How does a small protein grip a helix whose exposed hydrophobic side chains lie among small polar residues and charged ones? It must shield the greasy surface from water without stranding the polar groups nearby. That is the problem at this site on a response regulator transcription factor from Sphingomonadales. Every structure and binding effect described here is computed rather than measured.

Target sequence: MVPAHDQQAAQSYYVYVVDDDRDVRRSLSFMLGTSDTRSHPFGSGADFLDALPDLIPGCVLLDLKMPRMDGFQVMAELGRRNVDWPVIVMTGYGEVPTAVRAMKQGAVDFIEKPFSEEALLGCLSTAFALLDERETASRRRRAARERVDQLTARETEVLEGLLAGESNKQLAERLGISLRTVEMHRGNMMDRLAVANLAEALTLALEAGMTAATPDRVA

Starting design, a 94-residue minibinder: MSEFSTVADAKLFKEFIQEFRGLQPGRPEYFELVPGVFVELEILPPSQAARVDPEQVERQPGAEQFVHIRIMSDDPALVKKYGDQSRDFARSLN

Computed backbone of the complex, before any changes:
């Protein structure tokens, strides 16, 4: 049994095959499936994009020449939706300029049809490594955000000020509280984040995407 | 022309390789996997599947239908390569 028992972000990589040619989809789907790689075929760019909100992150094998919506249009729409899944473009013979254009628009690789098994699996191995890297970073950001979101409003204000380089005294003055109260919030913040030192707290805050406090205007 | 055959539980096959979820009895699919290597997929009842690969059928006694995976090529080495790959895949679905 494939890792149905492991529902966590362990290595269930999907390949989304987007190509209007039924023979290409059949060949790729069989090759991938018998090589222990899950795939989901799409006969058009529009069908892929319509399904996209329900798909888990994966690699996209994308034909550039398709009727109605070509591969460049699919890539542009992925960019507009902030989807950074690796895209490998599939090209016909002699289409190097087209492949170069796709690479400039964010494709991570290209392969020429008809594929060798070695070329296909090699490109996918690299793309899966990139996907894993991007998804790990995304999970770290979400986890950091969740930890920071557990802070009280005052603890958050203290952390934001520390990101801006404010001293405890400067924080106390800006927030209208005593220095001892700032020190209490800082200690509680460190405890709630379960970090050992200020550098760790600041690193976590940056990972969470926290914005440093904006200094008050001088009146 | 050399060939190799095995069978896999049709429900599991279709769930894993969704391109073939529309595969039906009496409507075999035929395609070129890589240059010079051809694949035929056909739904078989257990009795017919047992004639193809009885060991594989015995591994899945609850299967209602099987996919007959047939690998064909003029190159016996390619039949062995993709035949072995297909057999290993079919066994992984158990």

## Trial 1: I17V and L33F

Q: What verdict describes the predicted binding consequence of I17V with L33F?

A: Decline. The binder's loop residue Ile17 originally rests against target Ser29 and Gly33. Its Leu33, on strand 2, contacts target Ser27, Phe30 and Met31, with a backbone hydrogen bond to Ser27. The variant cannot be placed reliably, and neither substitution can be blamed alone.

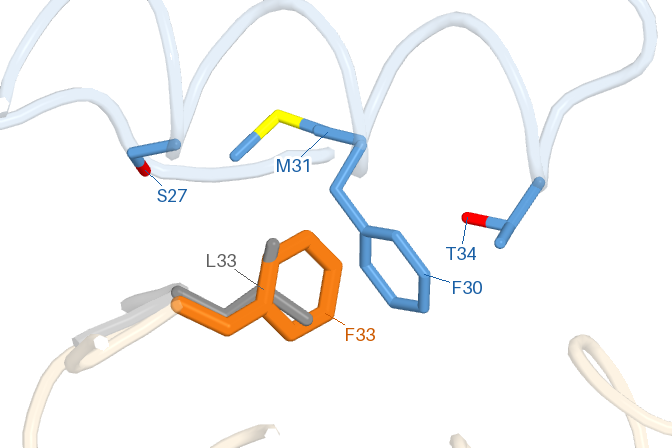
L33F, with the old side chain gray, the new one orange, and target Ser27, Phe30, Met31 and Thr34 blue. Here and below, any dashes link polar atoms that lie close in one sampled model; a bond that most other predictions lack is treated as absent in the text.

## Trial 2: I17H and N94L

Q: In which direction do I17H and N94L push predicted binding?

A: Upward, and both are carried forward. Unlike isoleucine, the binder's His17 hydrogen-bonds to target Ser29, and it also meets Phe30, although binder Gln85 loses its hydrogen bond to target Thr34. Binder residue 94 makes no lasting contact in either form, so histidine is the likelier, though unproven, contributor.

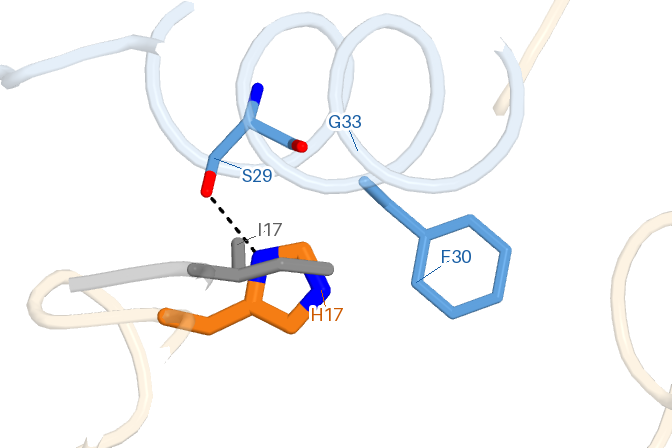
I17H beside target Ser29, Phe30 and Gly33.

## Trial 3: F16R

Q: How would you characterise the impact of F16R on the modelled bound state?

A: It is greatly destabilised. Phe16, on the binder's first helix, lies against target Gly33, and with arginine no dependable pose emerges. In this background, the ring's cover over the glycine may matter.

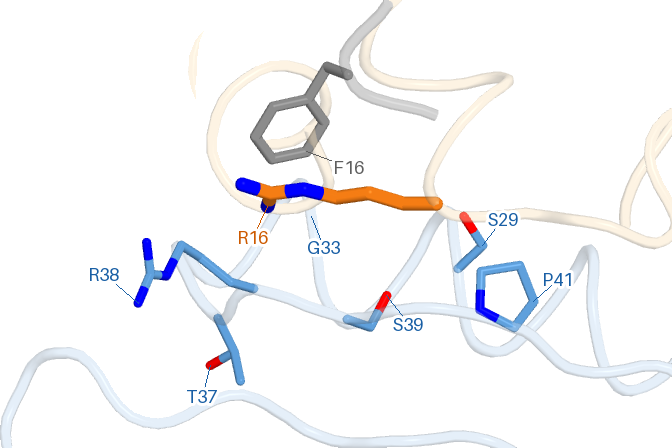
F16R laid onto the earlier pose, near target Ser29, Gly33 and Arg38.

## Trial 4: Y30R

Q: Is the Y30R variant predicted to bind worse than the best design so far?

A: No, better, and it is kept. On binder strand 2, Tyr30 has no persistent target contact, while Arg30 only grazes target Arg26. The contacts do not explain the gain.

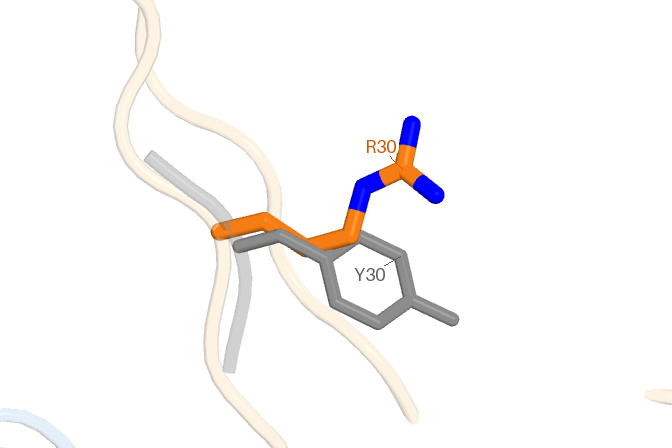
Y30R, with no target residue close enough to draw.

## Trial 5: L33Y and V34L

Q: How would you describe the expected impact of L33Y and V34L on binding?

A: Strongly negative, most likely. On binder strand 2, Leu33 nestles against target Phe30 and Met31, while its neighbour Val34 brushes target Met31, Phe115 and Glu117. Both side chains grow and no trustworthy pose remains, which suggests crowding.

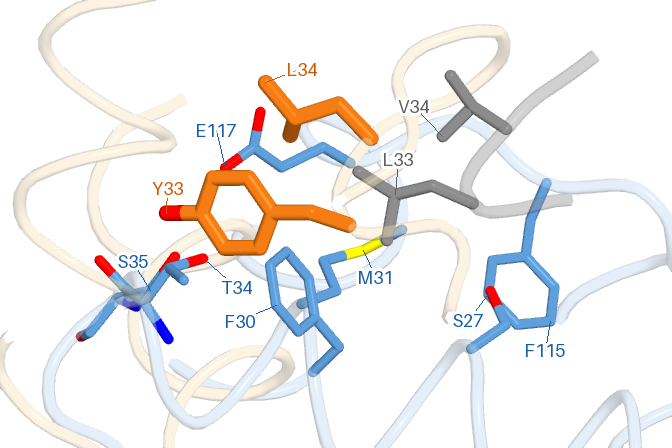
L33Y and V34L laid onto the earlier pose, near target Phe30, Met31, Phe115 and Glu117.

## Trial 6: L33W and V39M

Q: What is the predicted binding consequence of L33W with V39M?

A: Decline, and a large one. Binder Leu33 and Val39, the latter on strand 3, both touch target Phe30, and their bulkier replacements yield no convincing complex. Every aromatic tried at position 33 accompanies a loss, hinting at limited room, though none is tested alone.

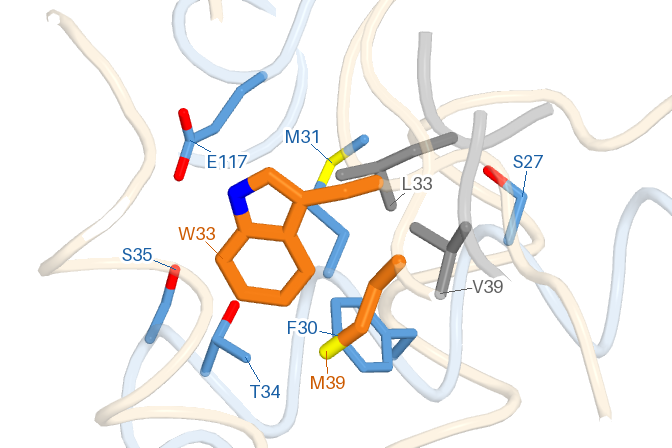
L33W and V39M laid onto the earlier pose, near target Ser27, Phe30 and Met31.

## Trial 7: V34W and I71M

Q: Which way do V34W and I71M push computed binding?

A: Sharply downward. Binder Val34 skims the target, and Ile71, on strand 4, presses against target Phe30. The variant's placement is uncertain. Tryptophan may be too large, or flexible methionine may support the ring less well than branched isoleucine.

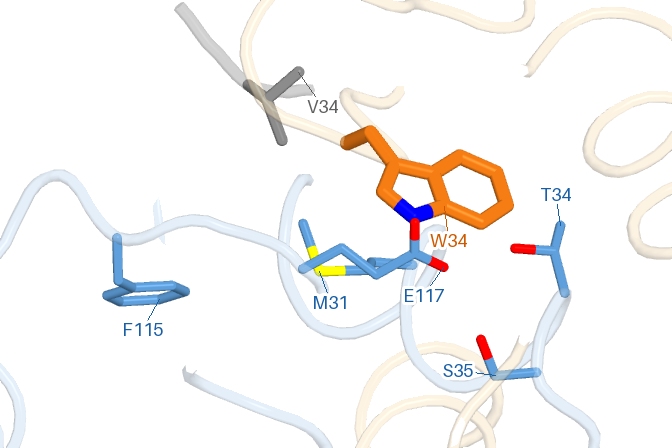
V34W laid onto the earlier pose, near target Met31, Phe115 and Glu117.

## Trial 8: F16R and H17I

Q: What do F16R and H17I do to the modelled bound state?

A: They greatly stabilise it, and both are carried forward. Binder residue 16 trades contact with target Gly33 for a salt bridge to Asp36. The restored Ile17 gives up histidine's hydrogen bond but lies across target Ser29, Phe30 and Gly33. Binder Gln85 also gains hydrogen bonds to target Thr34 and Ser35.

Recall that F16R fares badly in trial 3, where the binder carries His17 and Tyr30. Its value apparently depends on the surrounding sequence, so the credit goes to the combination.

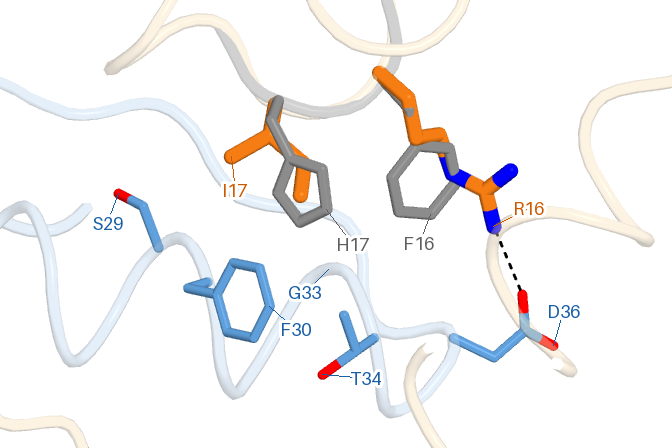
F16R and H17I beside target Ser29, Phe30, Gly33 and Asp36.

## Trial 9: V79L

Q: Is the V79L variant expected to bind worse than the best design so far?

A: Yes, far worse. Neither valine nor leucine at this position on binder helix 4 holds a target contact, yet the pose changes. Direct contacts offer no explanation, though altered packing within the binder is possible.

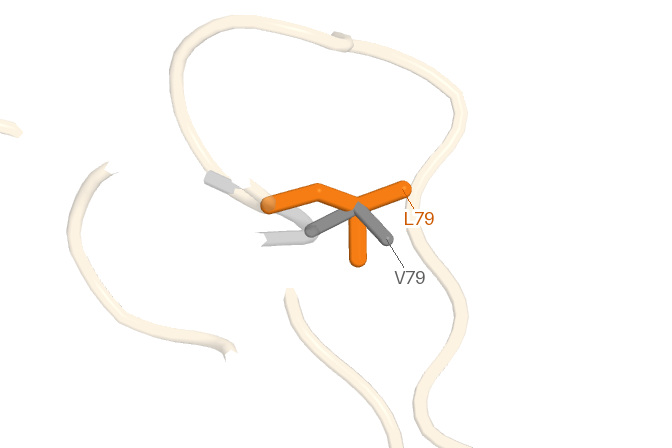
V79L, with the old binder laid onto the new pose and no target residue near enough to draw.

## Trial 10: I69V and F89P

Q: What impact on binding would you predict for I69V with F89P?

A: Very negative, most likely. The binder's Ile69, on strand 4, meets target Phe30, and its Phe89, on helix 4, covers target Gly33 and Thr34. No reliable pose survives. Proline removes the ring and tends to break helices, but valine could also contribute.

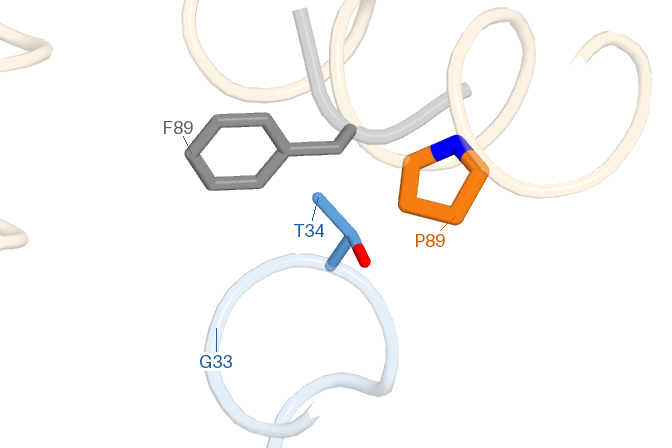
F89P laid onto the earlier pose, near target Gly33 and Thr34.

## Trial 11: L41Y and I69V

Q: Which word sums up the computed binding consequence of L41Y with I69V?

A: Decline, a steep one. Binder residue 41, on strand 3, still only grazes target Phe30, and Val69 keeps isoleucine's contact with it. However, binder Phe13 and Ile17 lose touch with that ring, suggesting that the pocket around it loosens.

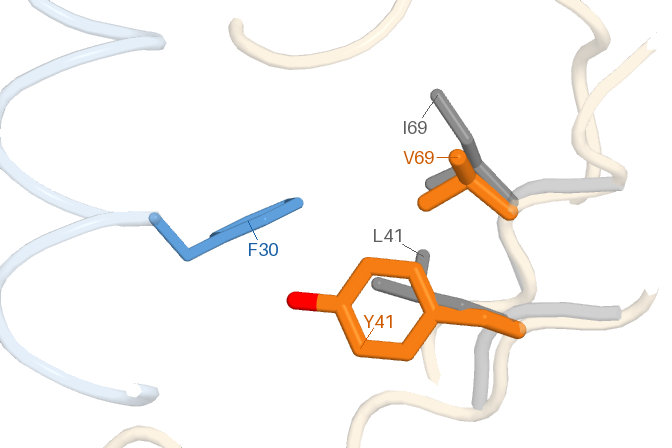
L41Y and I69V around target Phe30.

## Trial 12: Q18L and V39I

Q: In which direction do Q18L and V39I move predicted binding?

A: Far downward. The binder's loop residue Gln18 hydrogen-bonds to target His40, which a leucine side chain cannot do, and V39I adds bulk beside target Phe30. Either could explain why the variant has no credible pose.

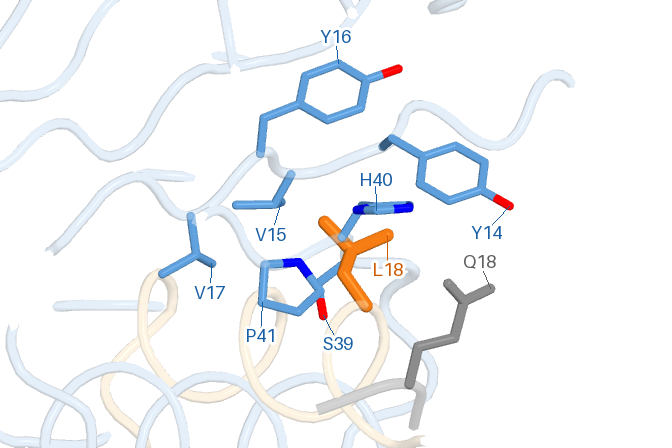
Q18L laid onto the earlier pose, near target Ser39, His40 and Pro41.

## Trial 13: R87I

Q: How would you characterise the effect of R87I on the computed bound state?

A: It is severely destabilised. Arg87, on binder helix 4, has no stable target contact, yet with isoleucine the complex cannot be modelled with confidence. The contacts leave this unexplained.

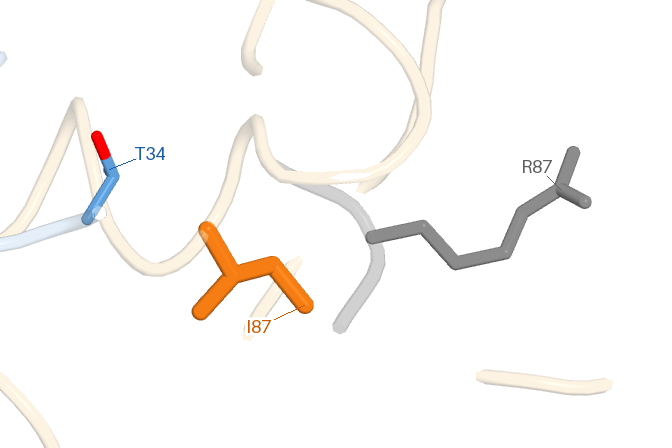
R87I laid onto the earlier pose, near target Thr34.

## Trial 14: I17V and F31I

Q: With I17V and F31I, is predicted binding worse than for the best design so far?

A: Yes, much worse. Binder Val17 keeps target Ser29 but loses Phe30 and Gly33. On binder strand 2, Ile31 retains target Arg26 and Phe30 but loses Ser27. Other contacts shift both ways, and the smaller side chains probably cover the helix less fully.

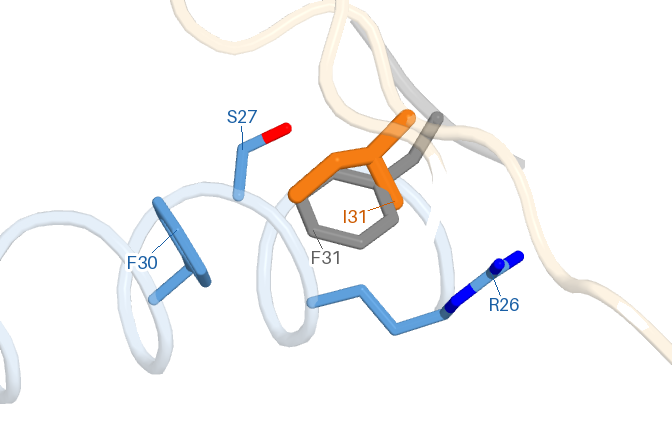
F31I beside target Arg26, Ser27 and Phe30.

## Trial 15: E19M

Q: How would you describe the modelled impact of E19M on binding?

A: Heavily negative, most likely. The binder's loop residue Glu19 forms a salt bridge with target Arg25 and lies against Arg26, Ser29 and Pro41. Neutral methionine gives no well-defined pose, plausibly because this basic patch needs an acidic partner.

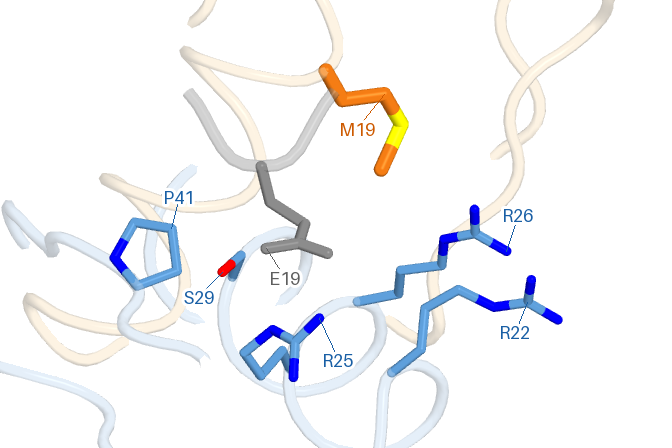
E19M laid onto the earlier pose, near target Arg22, Arg25 and Arg26.

## What the target asks of a binder

The best design overall comes from trial 8. It differs from the start by F16R, Y30R and N94L, and is predicted to bind far better, with a confidently modelled interface.

Final sequence: MSEFSTVADAKLFKERIQEFRGLQPGRPERFELVPGVFVELEILPPSQAARVDPEQVERQPGAEQFVHIRIMSDDPALVKKYGDQSRDFARSLL

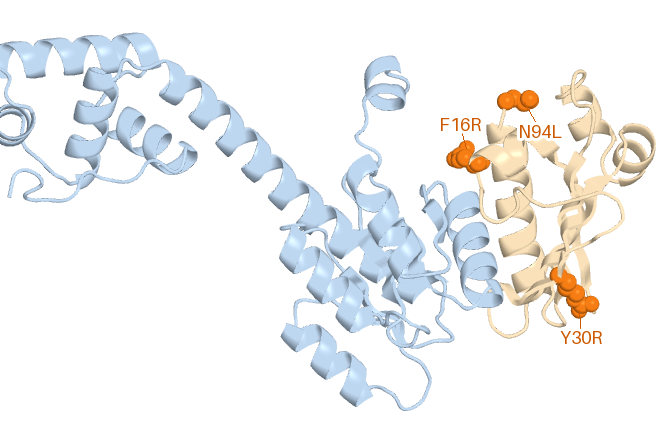
The final complex, with the target pale blue, the binder pale orange and side chains that differ from the start as orange spheres.

The predictions favor a fitted hydrophobic pocket around target Phe30, built from binder Phe13, Ile17, Phe20, Phe31, Leu33, Val39, Ile69 and Ile71, with binder Phe89 covering target Gly33 and Thr34.

Around it they favor complementary charges: binder Glu19 and Glu29 facing target Arg25 and Arg26, binder Lys81 facing target Glu117, and binder Arg16, in the company of Ile17 and Arg30, facing target Asp36. Binder Gln18, Tyr82 and Gln85 add hydrogen bonds.

They disfavor aromatics at binder position 33, resizing the pocket's lining, and proline in helix 4, although these lessons come from paired substitutions. Single substitutions argue for keeping the acid at binder position 19, and against assuming that residues without target contacts, such as binder Val79 and Arg87, are free to change.